The starting design was a 72-residue, four-helix minibinder against YwlE, a low molecular weight protein-tyrosine-phosphatase from Bacillota.

Target sequence: MNILFICTGNTCRSPMAEGILKTIAAQKGLDIRVKSAGIFADNGSGASINAISSMKDIGIDIKNHSSQAVTKEIIEESDLILTMTGSHKDILVSNYPDKIYKIFSLNEYAFGKEVDIKDPYGGDKHFYDMARDEIMHAIKKIYQHI

Starting design: GAEATIDRILADPGLARAFIDYLRKTAEGVRDPEVAADVRRLRDLFERAAAGDRSVDRRELLRYFRRFLAGQ

Backbone model:
Amino acid sequence: MNILFICTGNTCRSPMAEGILKTIAAQKGLDIRVKSAGIFADNGSGASINAISSMKDIGIDIKNHSSQAVTKEIIEESDLILTMTGSHKDILVSNYPDKIYKIFSLNEYAFGKEVDIKDPYGGDKHFYDMARDEIMHAIKKIYQHI
Amino acid sequence: GAEATIDRILADPGLARAFIDYLRKTAEGVRDPEVAADVRRLRDLFERAAAGDRSVDRRELLRYFRRFLAGQ
């Protein structure tokens, strides 16, 4: 089972989501592969300092994360695609309309609600902690059903 | 790199419009006025580049683009 998390630049929200689900998968013995990408990402950037610090606070190390752009290949190889926001979902569906069956926003998939994971951009570490906690809450809801 | 990523976005009018709209929403939501101004500057540069304005300074566009994506 190949899971793909999507955000804007693949330096904040989607690397945190990837780290969380990878950690749960290892702890629970789930046979899943987890990746993340950004719709507007530049390849090869590290996760932001605040994302790394926020994840370290819960014992998850993402310091070796390297950003990647969404490609047709990564979309095709993924079984489930979870976007941080409805806007991300809409952009992906516009570009890959035949893949709508596997593309959801995270809170839509977890709770059936059109509520975005808030963008921590421009905020201090507290905003990154809030985004991390929202992501964790949603992933804990869904990991048994992947 | 960043230059190829900018070119990829600009080559797809739908993706360019989506990015420009994302920048608008980000600038409206950011509390720090200096950060908001940076995002508005990036939006202006991208809008002009998408419209075919060849006078857009590519080094300036790259600086603002990299700064923005580092937080995304």

All structures and effects on binding described here were computed, not measured.

Binder Ile9, Leu15 and Phe19 packed against target Phe40, while binder Thr26, Val30, Val35, Val39 and Phe68 gathered around target Tyr121. Between these patches, binder Tyr22 hydrogen-bonded to target Thr8, Arg13 and Asp119, and the binder's C-terminal backbone bonded to target Gly9 and Thr11. This design was the first template, meaning the best design so far, on which each set of edits was made.

## Design 1

With A2S, R31N, A70D and G71V, computed binding fell sharply. Binder Val71 packed on target Tyr121, but binder residues 69 and 70 lost their backbone hydrogen bonds to target Thr11, and binder Tyr22 lost its bond to target Arg13. Larger side chains may have displaced the C-terminus.

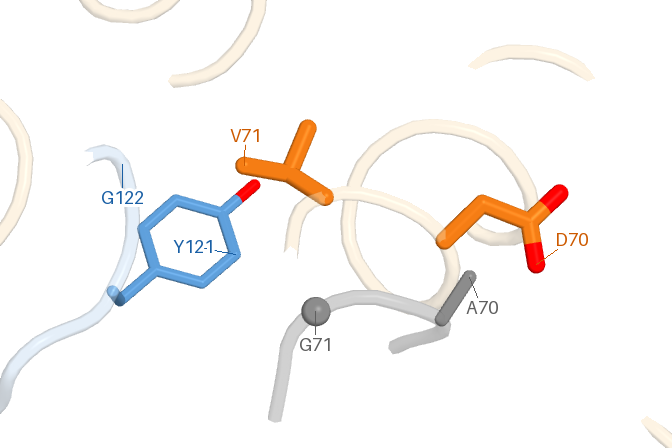
G71V and A70D near target Tyr121 and Gly122, with the old binder laid onto the new pose (old side chains gray, new orange, target blue). Only one of the repeated predictions is pictured each time, with dashes for its possible hydrogen bonds; a bond that most other predictions lack is treated as absent in the text.

## Design 2

R8L and F19Y were predicted to impair binding severely, leaving no reliable pose. Leucine could not reproduce binder Arg8's hydrogen bond to the target Ala41 backbone, and tyrosine added a hydroxyl where binder Phe19 had packed on target Phe40. Either may have contributed.

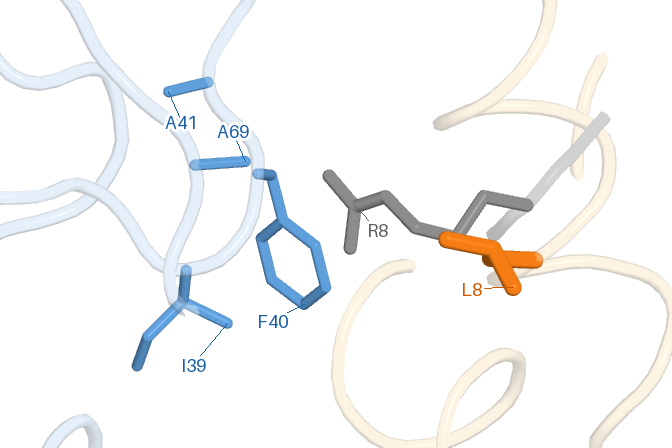
R8L beside target Ile39, Phe40 and Ala41.

## Design 3

The combination of F68L, A70E and Q72H was computed to be highly unfavorable. Binder Leu68 still packed on target Tyr121, but Glu70 lost the backbone bond to target Thr11. Binder His72 lacked glutamine's bond to target Thr8, and binder Tyr22 parted from target Thr8 and Arg13 as a hydrogen-bond partner, suggesting a disturbed polar center.

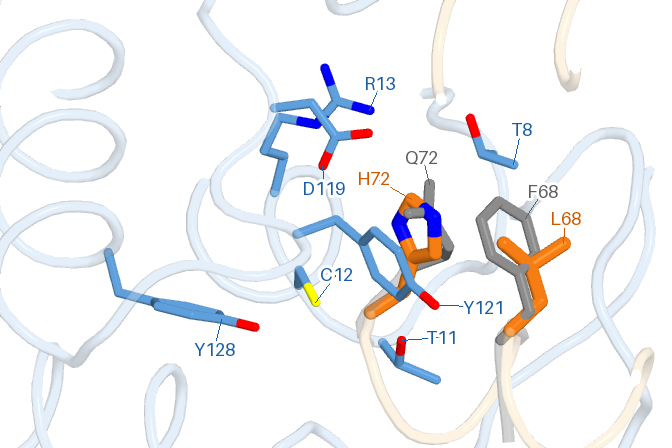
Q72H and F68L with target Thr8, Thr11 and Tyr121.

## Design 4

Computed binding went far down with A2K, K25Q, L69Y and A70T. Binder Lys2 gained a salt bridge to target Asp42, and Tyr69 bonded to the target Phe40 backbone. However, binder residues 69 and 70 both released target Thr11, and Tyr22 released target Arg13, losses that apparently outweighed the gains.

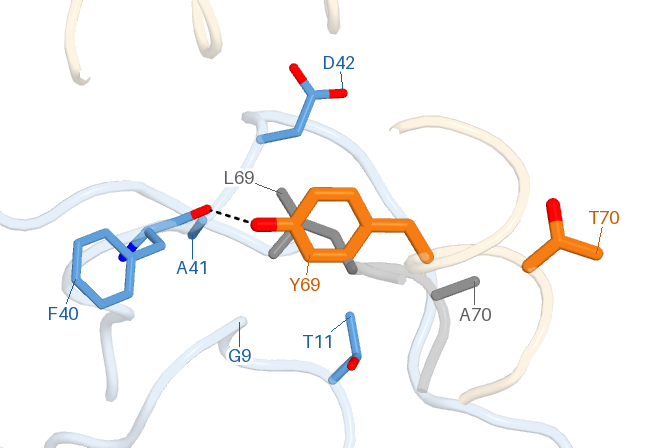
L69Y and A70T near target Thr11, Phe40 and Ala41.

## Design 5

L15Y, V30F and V35F greatly impaired predicted binding, and the complex could not be modelled confidently. Aromatic rings replaced aliphatic side chains that had packed on target Phe40, Tyr121 and Gly122, possibly overfilling these patches.

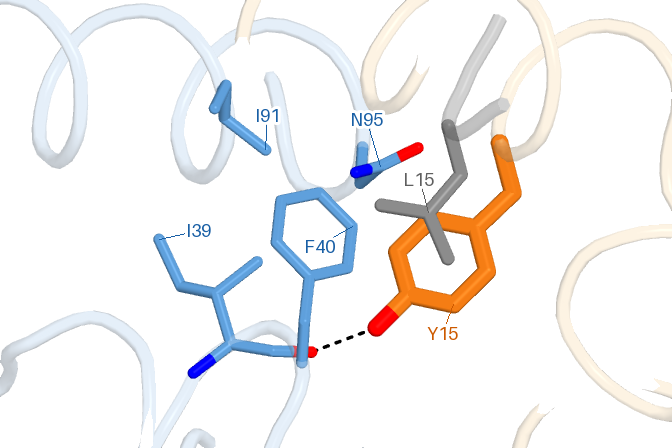
L15Y among target Phe40, Ile91 and Asn95.

## Design 6

L15I with T26S was computed to be unfavorable. Binder Ile15 only grazed target Phe40, and Ser26, lacking threonine's methyl group, no longer packed on target Tyr121. A new bond from binder Lys25 to target Ser87 apparently did not offset the looser packing.

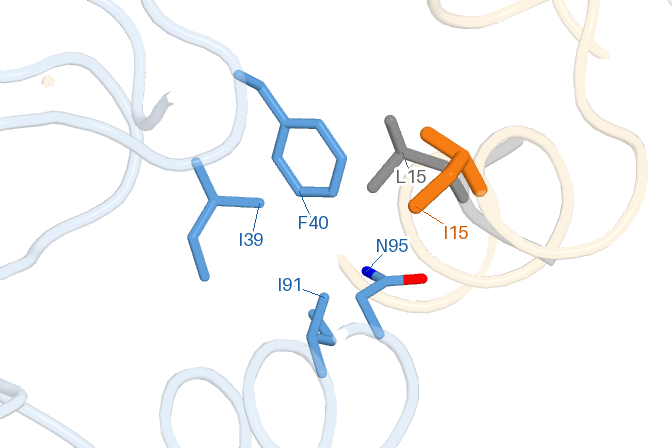
L15I near target Phe40, Ile91 and Asn95.

## Design 7

With A2P, A18W, G29R and R66G, computed binding went up. Binder Ala18 had touched only target Ile91, whereas tryptophan also packed on target Phe40, Ser87 and His88 and hydrogen-bonded to Ser87. Binder Arg29, at a previously unengaged position, formed a salt bridge with target Asp119 and bonded to the backbone of target Asp119 and Tyr121. These additions plausibly outweighed helix 1's lost hydrogen bonds to target Ala41 and Asp42, although no edit was isolated. This design became the template.

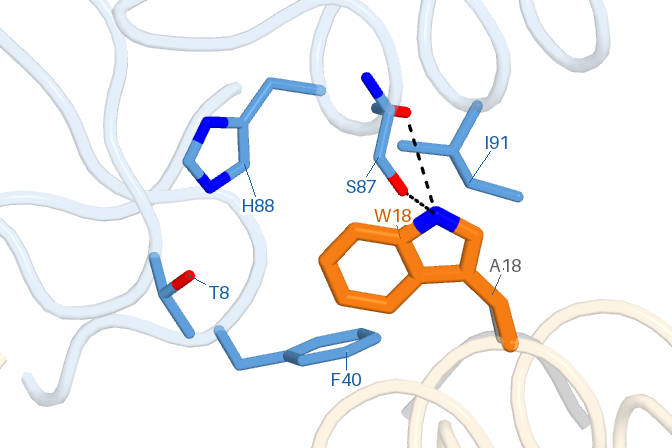
A18W among target Phe40, Ser87, His88 and Ile91.

## Design 8

A large drop in computed binding followed R8M, I9V, Y22W and V35K, and no dependable pose emerged. Tryptophan lacked the hydroxyl that suited binder Tyr22 to target Thr8, Arg13 and Asp119, while lysine put a charge where binder Val35 had packed on target Tyr121. Both were plausible causes.

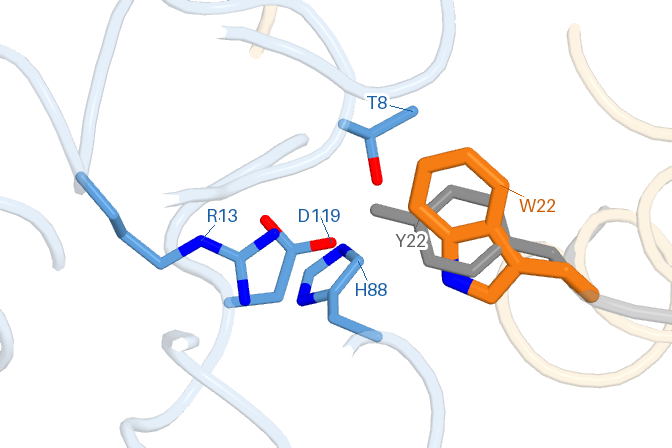
Y22W near target Thr8, Arg13 and Asp119, with the variant laid onto the earlier design's pose.

## Design 9

I9A and F19L were predicted to improve binding. Both smaller side chains still packed on target Phe40. Binder Thr5 gained a bond to the target Ala41 backbone, and binder Trp18 reached target Thr8, so reduced bulk may have let the helices settle better. Both edits entered the template.

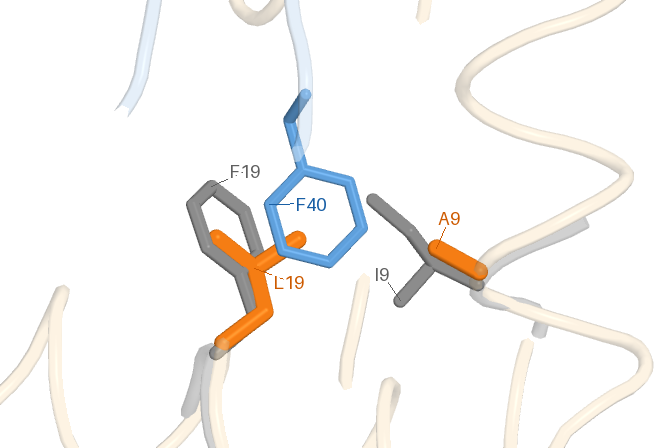
I9A and F19L around target Phe40.

## Design 10

G14D, L15N and G66K were computed to be favorable. Binder Asp14 gained a hydrogen bond to target Ser94. Binder Asn15 gave up leucine's packing on target Ile91 but retained target Phe40 and bonded to target Asn95, while binder Lys66 merely brushed target Asp42. Polar side chains seemed to suit this edge of the hydrophobic patch. All three edits were carried forward.

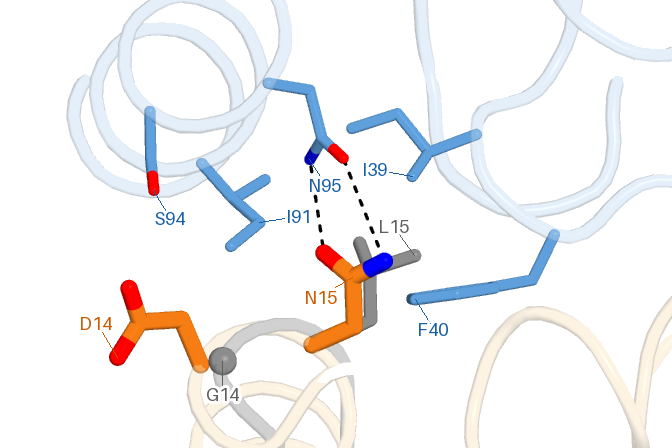
L15N and G14D facing target Phe40, Ser94 and Asn95.

## Design 11

L19P, V30A and R31L lowered computed binding greatly. Binder Ala30 lost valine's packing on target Tyr121 and Gly122, although Leu31 kept contact with target Phe127. Binder Pro19 still touched target Phe40, but Ala9 and Asn15 no longer did, perhaps because proline distorted helix 2.

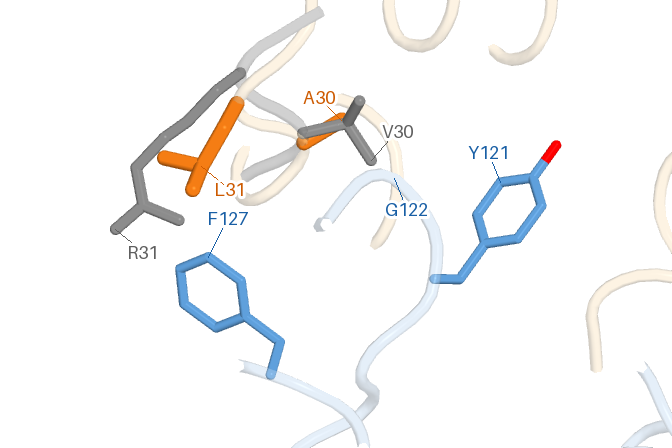
R31L and V30A near target Tyr121, Gly122 and Phe127.

## Design 12

D32Q and L69E were predicted to impair binding strongly. Binder Gln32 gained a bond to the target Gly122 backbone. Binder Glu69, however, lost leucine's contacts with target Thr11, Phe40 and Ala41 and lay close to target Asp42, where like charges probably repelled. Binder Tyr22 also lost its bond to target Arg13.

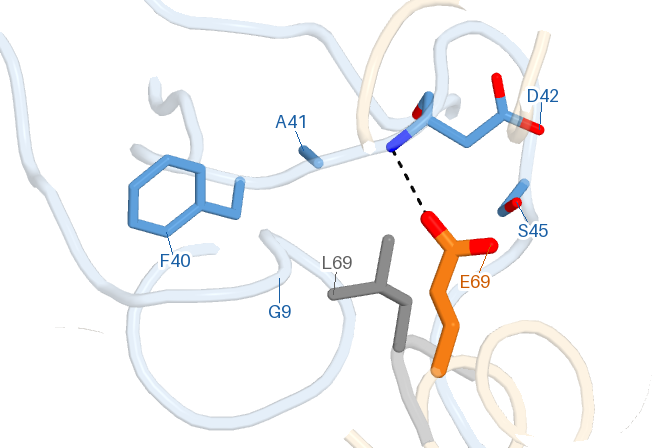
L69E beside target Phe40, Ala41 and Asp42.

## Design 13

For W18F with T26V, computed binding went down steeply. Binder Phe18, lacking the indole NH, made no hydrogen bond to target Ser87 and also lost target His88. Binder Val26 still packed on target Tyr121, but Tyr22 no longer bonded to target Thr8 or Arg13. Hydrophobic packing alone seemed insufficient.

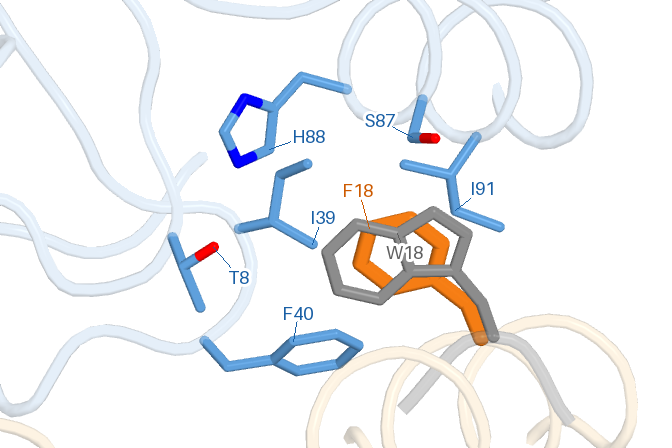
W18F among target Phe40, Ser87, His88 and Ile91.

## Design 14

Together, R29L, V39I and K66V were computed to be very unfavorable, and the binder's placement became uncertain. Leucine could not supply binder Arg29's salt bridge to target Asp119 or its hydrogen bonds, a likely cost. Binder Ile39 may also have crowded target Tyr121.

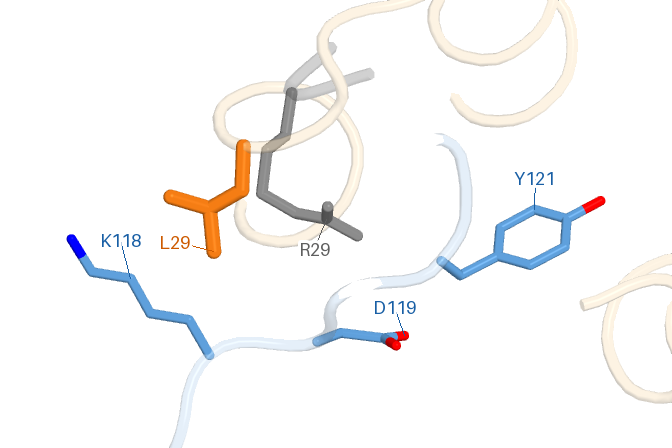
R29L near target Asp119 and Tyr121.

## Design 15

L19F and F68Y sent computed binding far down. Binder Phe19 still packed on target Phe40, and Tyr68 kept its packing on target Tyr121 while adding a backbone hydrogen bond. Yet binder Tyr22 lost its bonds to target Thr8 and Arg13, possibly because the added bulk shifted it.

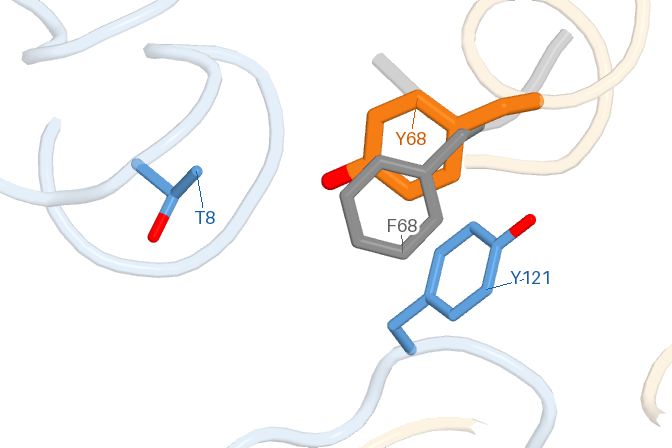
F68Y with target Thr8 and Tyr121.

## Design 16

N15L and W18A, both reversions to starting residues, were predicted to impair binding substantially. Binder Leu15 kept target Phe40 but lost the bond to target Asn95. Binder Ala18 touched only target Ile91, giving up tryptophan's broad packing and its bonds to target Ser87, which probably accounted for much of the decline.

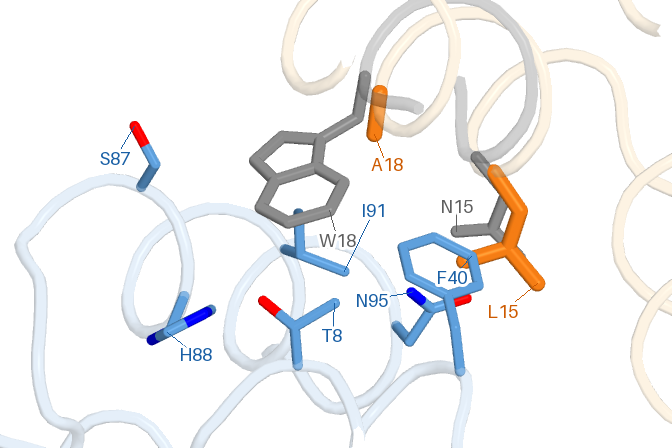
W18A and N15L near target Phe40, Ser87, Ile91 and Asn95.

## Final design and target preferences

Design 10 was the best overall, with a confidently modelled interface and far better predicted binding than the start. Its net edits were A2P, I9A, G14D, L15N, A18W, F19L, G29R and R66K.

Final design: GPEATIDRALADPDNARWLIDYLRKTAERVRDPEVAADVRRLRDLFERAAAGDRSVDRRELLRYFKRFLAGQ

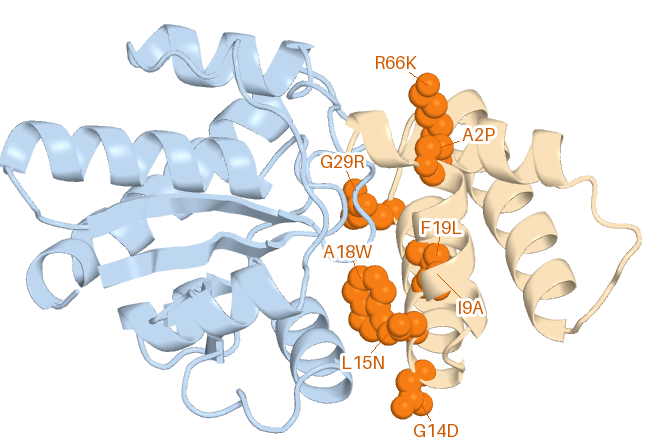
The final complex, with the target pale blue, the binder pale orange and side chains that differ from the start as orange spheres.

Because edits came in groups, preferences at single positions remained inferences. The predictions favored tyrosine at binder position 22, bonded to target Thr8, Arg13 and Asp119; every design that lost the Arg13 bond had much lower computed binding. They also favored tryptophan at binder position 18 for packing and hydrogen bonding around target Ser87, and arginine at 29 opposite target Asp119.

Around target Phe40, the preferred binder residues were compact and nonpolar (Ala9, Leu19), with polar Asp14 and Asn15 reaching target Ser94 and Asn95. Target Tyr121 was best enclosed by binder Thr26, Val30, Val35, Val39 and Phe68, and target Thr11 was held by the backbone of binder Leu69, Ala70 and Gln72.

The predictions argued against larger side chains at binder position 70, an acidic residue at 69 near target Asp42, proline within helix 2, and extra bulk or lost packing around target Tyr121.